# Side chains at the interface of a minibinder and KaiB

The target was the bacterial circadian clock protein KaiB.

Target sequence: MDRYLLKLYVTGLTSRSQRAMATLRRLCEAELAGHYELLVVDVLERPELAERDKVLATPTLIKELPEPERRIIGDLSDPARVLAALELQAATRPSEPTAAEAD

Starting minibinder: SLSEEELYEKVLKKLEKAIDKYKNGEINESEFAKKLLKIVRKAKKNIKKRVSEGEVVSEVKKLRKFVAKELKKRGFKVFGENVVIEINGIKYLL

Structure prediction before any mutation:
Amino acid sequence: MDRYLLKLYVTGLTSRSQRAMATLRRLCEAELAGHYELLVVDVLERPELAERDKVLATPTLIKELPEPERRIIGDLSDPARVLAALELQAATRPSEPTAAEAD
Amino acid sequence: SLSEEELYEKVLKKLEKAIDKYKNGEINESEFAKKLLKIVRKAKKNIKKRVSEGEVVSEVKKLRKFVAKELKKRGFKVFGENVVIEINGIKYLL
């Protein structure tokens, strides 16, 4: 299994962003156990990095590896949508088959 | 405002206190990460008040390197010149 490199941009380490991080951690452990790195970047501390990655809103989750790069912006509450948008695994495909398997 | 030496002494004291609390189990990983970010944020505010606008970036980089060095000394996994600390499998960019 490839190693997944995930970057999560948040605005402050608030209770809201911490809940998003916990949800993401649970998702990654369930689907990618031992094969991921999750880097948290606070836009308030590193605005230049958010600008470089062209982050327009938070939260934004970016899969940098494996290629291709993918991102999901805003709503990270639906694990199936996060998995599909980032192409993390096909584990959810049998319950939500898509007509197009766009990468 | 604080001199550079006074700022770094204060940052070190706050780091040591936060690290002790984390290692003693008084705070969890999330609370520890939040304290580290707050320490850096307050130190950056002091730097911005003391130095010219053109010096802020280099002085903040120097602060981050100091924090990284002190965290590494105390057994934390710290990576890169942009200072990434790993706490319980999650990496935080300071």

Every structure and outcome here was computed rather than measured, so real binding may differ.

## The helices facing KaiB

Our first candidate changed the binder's serine 30 to lysine and arginine 64 to asparagine. Predicted affinity fell, so the starting design remained the reference, the best design so far. Ser30, on helix 2, had hydrogen-bonded to KaiB's Gln18, while Arg64, on helix 3, had rested against KaiB's Arg46. You might expect relief from removing a positive charge beside another, but the candidate had no reliable bound position, and we could not separate the two effects.

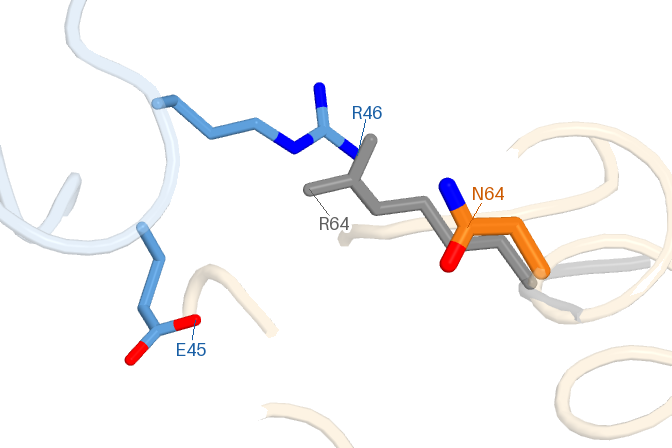
Arginine 64 to asparagine, laid onto the earlier design's pose near KaiB's Glu45 and Arg46, with the old side chain gray, the new one orange and target residues blue. Here and below, any dashes link polar atoms that lie close in one sampled model; the text goes by what most predictions agree on, which may be fewer bonds.

Next came arginine 41 to lysine, and predicted affinity fell here too. The binder's Arg41 had formed salt bridges with KaiB's Asp42 and Glu45; with lysine, the arrangement of the complex became uncertain. Both side chains are positive, so the difference may have lain in arginine's longer reach and its broad guanidinium group, which can span neighbouring acids.

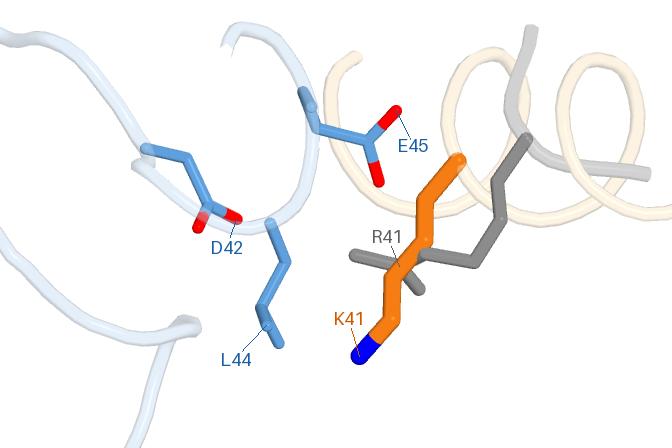
Arginine 41 to lysine, beside KaiB's Asp42, Leu44 and Glu45.

Changing serine 30 to phenylalanine made predicted affinity rise sharply. In place of serine's hydrogen bond to Gln18 of the target, the ring lay against KaiB's Leu13, Thr14, Gln18 and Met21. Think about what that patch offered: leucine and methionine are hydrophobic, and even threonine and glutamine have carbon surfaces that a ring can cover. Burying them was probably worth more than the hydrogen bond. This candidate became the reference.

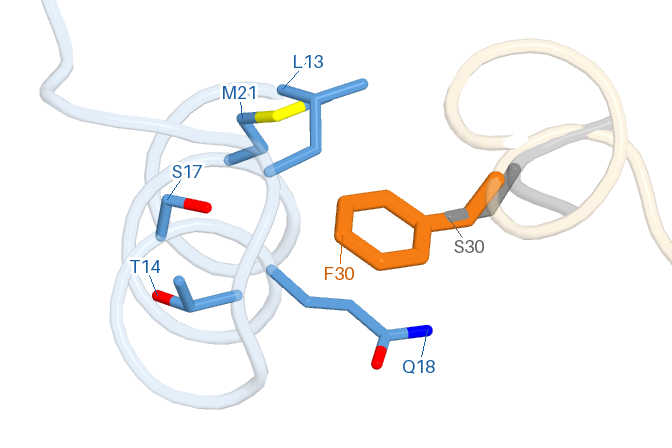
Serine 30 to phenylalanine, with KaiB's Leu13, Thr14, Ser17, Gln18 and Met21.

The following candidate took phenylalanine 30 to arginine, and predicted affinity fell steeply. Without the ring against KaiB's Leu13, Met21 and their neighbours, the binder could not be placed with confidence. Arginine is also large, so size alone seemed insufficient; its charged tip is costly to bury against nonpolar surface.

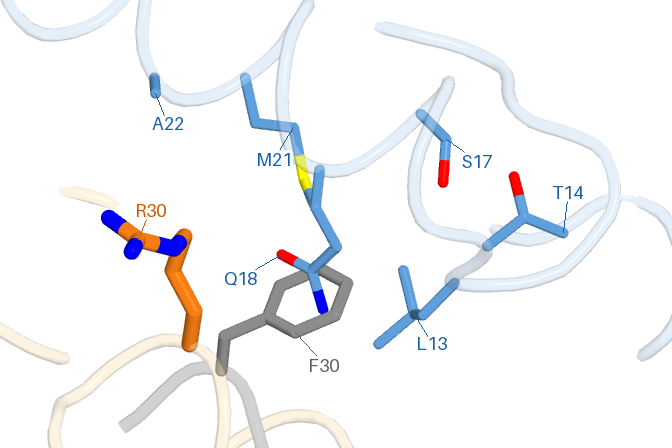
Phenylalanine 30 to arginine, near KaiB's Leu13, Gln18, Met21 and Ala22.

Glutamate 29 to phenylalanine was then paired with isoleucine 87 to methionine. The result was a large fall in predicted affinity. The binder's Glu29 had made a salt bridge with KaiB's Arg25, which Ile87, on the binder's first strand, had only grazed. Losing that charge pair was a plausible cause, although with two substitutions and no trustworthy complex, neither could be singled out.

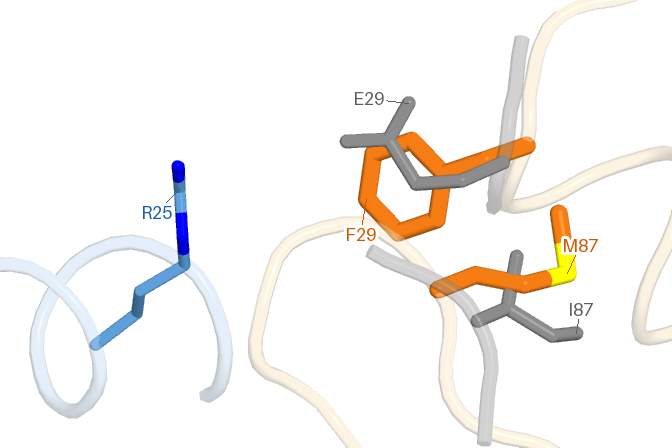
Glutamate 29 to phenylalanine and isoleucine 87 to methionine, around KaiB's Arg25.

## The strands, their loops and the neighbouring helix

On the binder's second strand, a candidate changed lysine 91 to leucine and tyrosine 92 to lysine. Predicted affinity fell far below the reference. Lys91 had formed a salt bridge with KaiB's Glu37 and paired its backbone with the target's Leu38 and Val40. Tyr92 had covered KaiB's Leu13, Met21 and Val40. Notice that the pair put a hydrocarbon beside an acid and a charge beside hydrophobic residues. Either mismatch could explain why no dependable binding mode emerged.

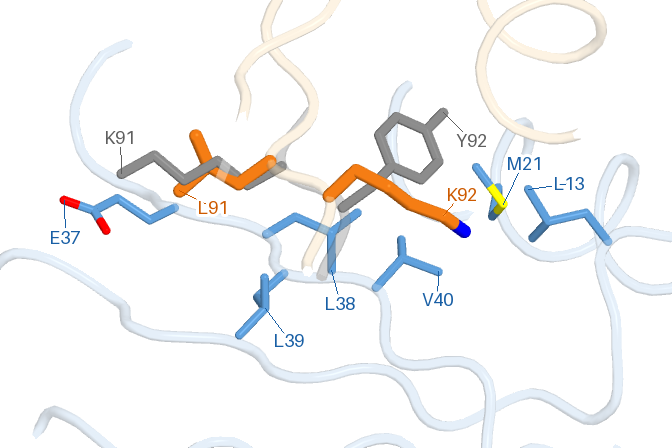
Lysine 91 to leucine and tyrosine 92 to lysine, laid onto the earlier design's pose with KaiB's Leu13, Met21 and Glu37 through Val40.

With phenylalanine 30 to leucine and valine 84 to leucine, predicted affinity fell heavily. The binder's Phe30 had covered the patch around KaiB's Met21, and Val84 had leaned on the target's Leu39. Both positions stayed hydrophobic, yet the docking became uncertain, which suggested that shape mattered. Perhaps leucine could not stand in for a flat ring, or perhaps it crowded the space that valine had filled.

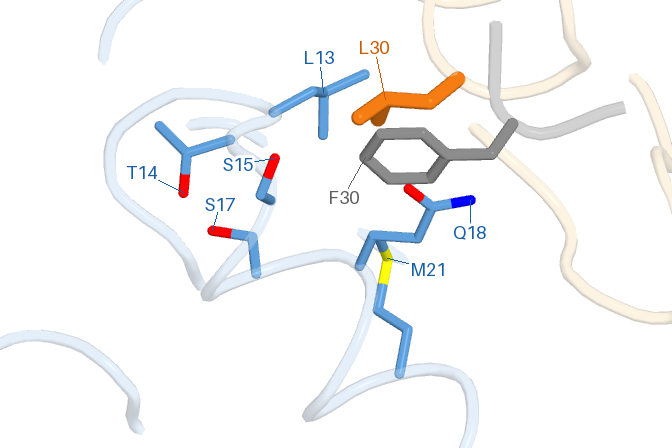
Phenylalanine 30 to leucine, near KaiB's Leu13, Thr14, Gln18 and Met21.

What about phenylalanine 30 to lysine, on its own? Predicted affinity fell a long way. The ring's contacts with KaiB's Leu13, Thr14, Gln18 and Met21 gave way to a poorly defined complex. As with arginine, a flexible, charged side chain appeared ill suited to this surface.

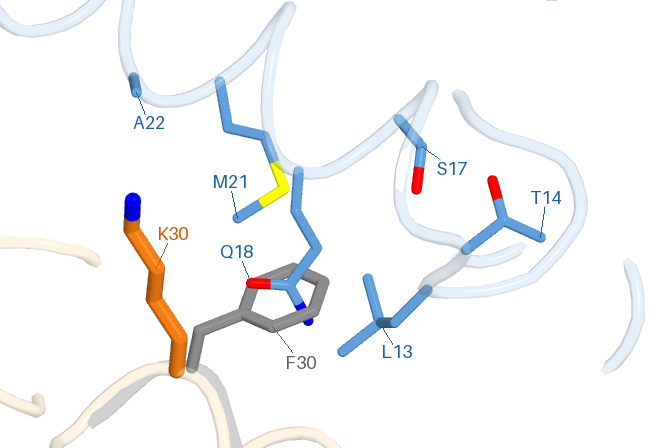
Phenylalanine 30 to lysine, with KaiB's Leu13, Thr14, Ser17, Gln18, Met21 and Ala22.

Another candidate combined isoleucine 87 to leucine with asparagine 88 to lysine, and predicted affinity rose. The binder's Ile87 had brushed KaiB's Arg25, whereas Leu87 made no lasting contact with the target. In the adjoining loop, Lys88 kept the backbone hydrogen bond that Asn88 had made to the same arginine. These contacts did not explain the gain, and neither substitution was tested alone. Both were carried forward, with Phe30, in the new reference.

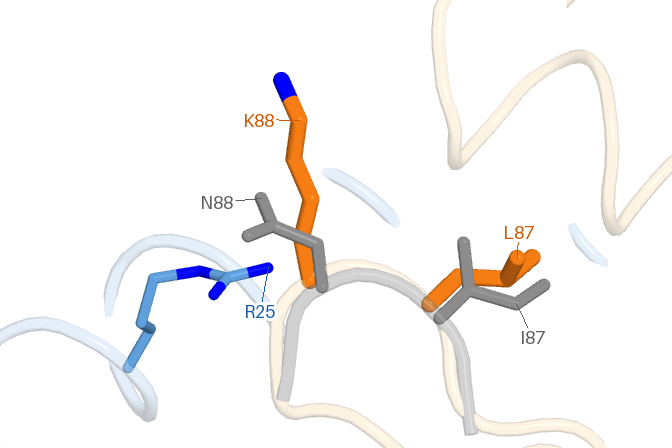
Isoleucine 87 to leucine and asparagine 88 to lysine, beside KaiB's Arg25.

At the binder's C terminus, leucine 94 to lysine brought a steep fall in predicted affinity. Leu94 had made only glancing contact with KaiB's Arg46, yet the lysine candidate had no convincing bound arrangement. Repulsion from that arginine was one possibility, but so faint a contact hardly accounted for the size of the effect.

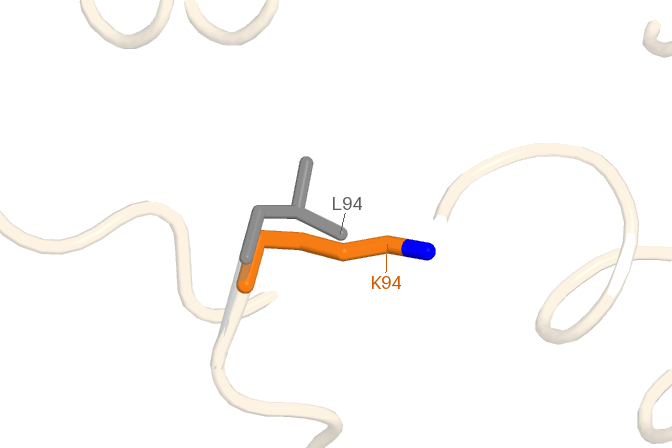
Leucine 94 to lysine, with no target residue close enough to be drawn.

Then came alanine 33 to glutamate together with leucine 93 to valine. Predicted affinity fell. On the strand, the binder's Val93 preserved the backbone pairing with KaiB's Val40, still touched Val41 and Arg46, and added a contact with the target's Leu39. On helix 2, Glu33 pressed against KaiB's Leu13, which alanine had scarcely reached, while the binder's Lys34 and Tyr92 both lost contact with it. The glutamate may have displaced better partners for that leucine, though the shorter valine could also have contributed.

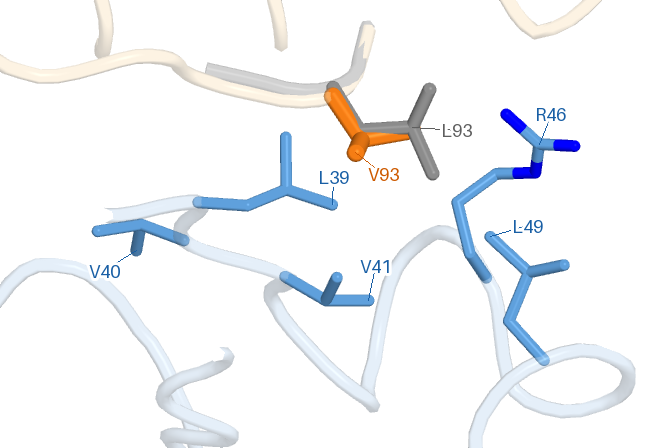
Leucine 93 to valine, among KaiB's Leu39, Val40, Val41, Arg46 and Leu49.

## The start of helix 2, between KaiB's Leu13 and Arg25

When a candidate changed lysine 34 to aspartate, predicted affinity rose. Both the old and new side chains lay against KaiB's Leu13, and the reversed charge made no new salt bridge. The contacts changed a helical turn away, where the binder's Phe30 left the target's Leu13 and Thr14 and met Ala22. The shorter side chain may have let the helix settle differently, seating the ring further along KaiB's own helix. Asp34 joined the reference.

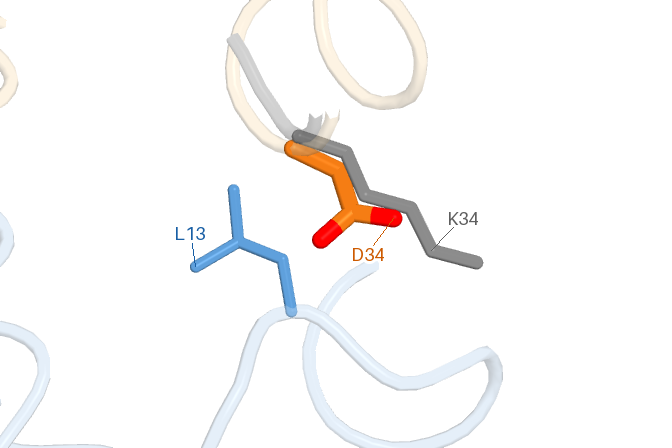
Lysine 34 to aspartate, next to KaiB's Leu13.

Glutamate 29 to tyrosine produced a sharp fall in predicted affinity. Where glutamate had formed a salt bridge with KaiB's Arg25, tyrosine only skimmed it, and further along the helix the binder's Arg41 lost contact with the target's Leu44. Recall that an aromatic residue at position 29 had also fared badly in a paired candidate. This time the substitution stood alone, strengthening the inference that the negative charge mattered.

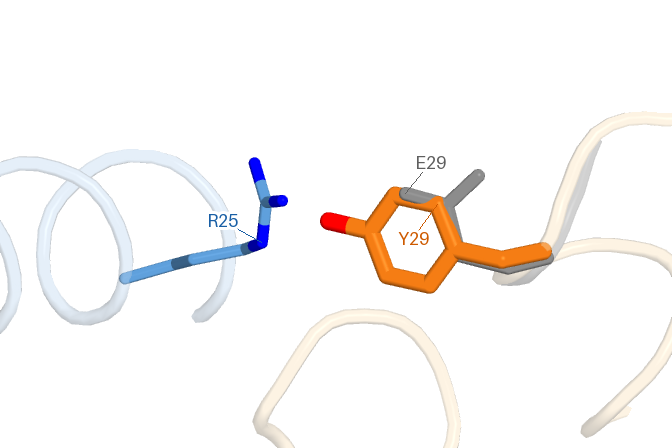
Glutamate 29 to tyrosine, beside KaiB's Arg25.

The next substitution was aspartate 34 to isoleucine, and predicted affinity fell by a wide margin. Like aspartate, isoleucine touched KaiB's Leu13, and it reached Gly12 as well. A hydrophobic partner for a leucine sounds sensible, but consider the rest of the binder's helix. Phe30 lost the target's Ala22, Leu37 lost the target's Leu13, and Lys44 lost its hydrogen bond to the backbone of KaiB's Glu45. Isoleucine branches close to the backbone, unlike lysine or aspartate, and that bulk may have nudged the helix out of place.

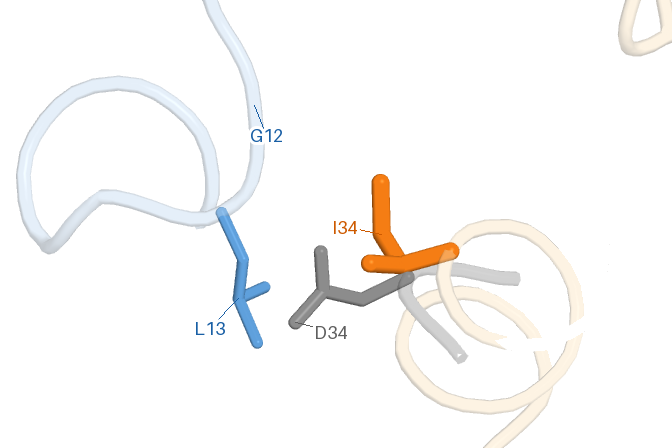
Aspartate 34 to isoleucine, with KaiB's Gly12 and Leu13.

In the loop before the helix, asparagine 28 to histidine left predicted affinity essentially unchanged. A faint contact with KaiB's Gln18 was traded for an equally faint one with Arg25. Meanwhile the binder's Phe30 gained contact with that arginine, and its Ile90 lost contact with the target's Met21. These shifts may have cancelled out, and the reference kept Asn28.

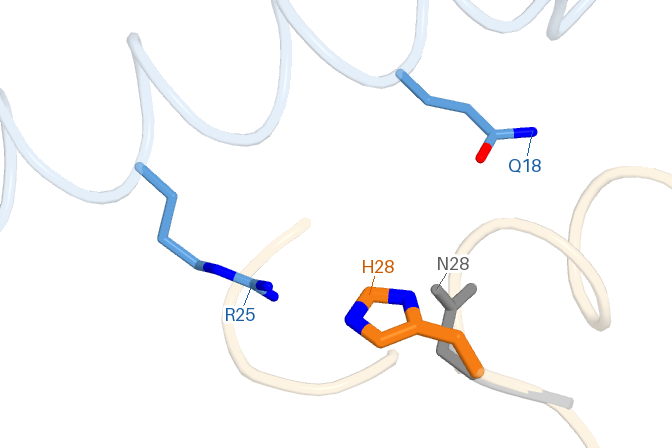
Asparagine 28 to histidine, near KaiB's Gln18 and Arg25.

Phenylalanine 30 to lysine was tried again, now alongside Asp34, Leu87 and Lys88. Predicted affinity fell sharply. In this reference the ring had rested on KaiB's Gln18, Met21 and Ala22, and with lysine the binder again had no well-defined position. The gains elsewhere apparently had not made the ring dispensable.

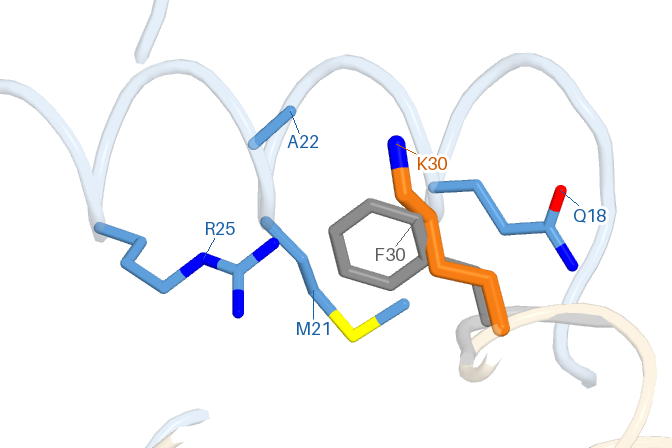
Phenylalanine 30 to lysine, with KaiB's Gln18, Met21, Ala22 and Arg25.

## The interface as a whole

The best candidate overall combined serine 30 to phenylalanine, lysine 34 to aspartate, isoleucine 87 to leucine and asparagine 88 to lysine. Its predicted affinity stood far above that of the start, and its interface was modelled with confidence.

Its sequence: SLSEEELYEKVLKKLEKAIDKYKNGEINEFEFADKLLKIVRKAKKNIKKRVSEGEVVSEVKKLRKFVAKELKKRGFKVFGENVVIELKGIKYLL

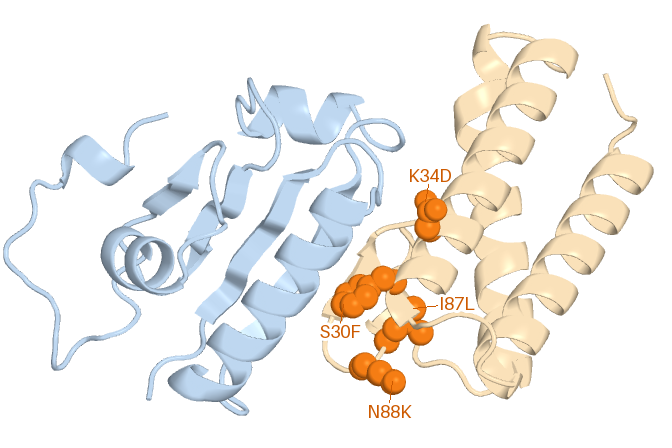
The whole final complex, with KaiB pale blue, the binder pale orange and the side chains that differ from the start as orange spheres.

So what did KaiB want from a binder? On helix 2, the predictions favored phenylalanine at position 30 above all, set against the target's Gln18, Met21 and Ala22. They also favored glutamate at 29, opposite KaiB's Arg25, and aspartate over lysine or isoleucine at 34, beside KaiB's Leu13. At 41, near the target's acidic loop, arginine outranked lysine in the starting design.

Along the second strand, the favored designs paired the backbone of Lys91 and Leu93 with KaiB's Leu38 and Val40. They kept a positive charge at 91 for the target's Glu37 and an aromatic ring at 92 for its Leu13, Met21 and Val40, although those two positions were only tested together. The binder's Leu87 and Lys88 were likewise favored only as a pair.

The predictions argued against a positive charge at binder position 30 or 94, an aromatic replacement for the acid at 29, and branched hydrophobic bulk at 34. They favored a ring where it could cover KaiB's nonpolar surface, with the neighbouring charge pairs and backbone pairing left intact.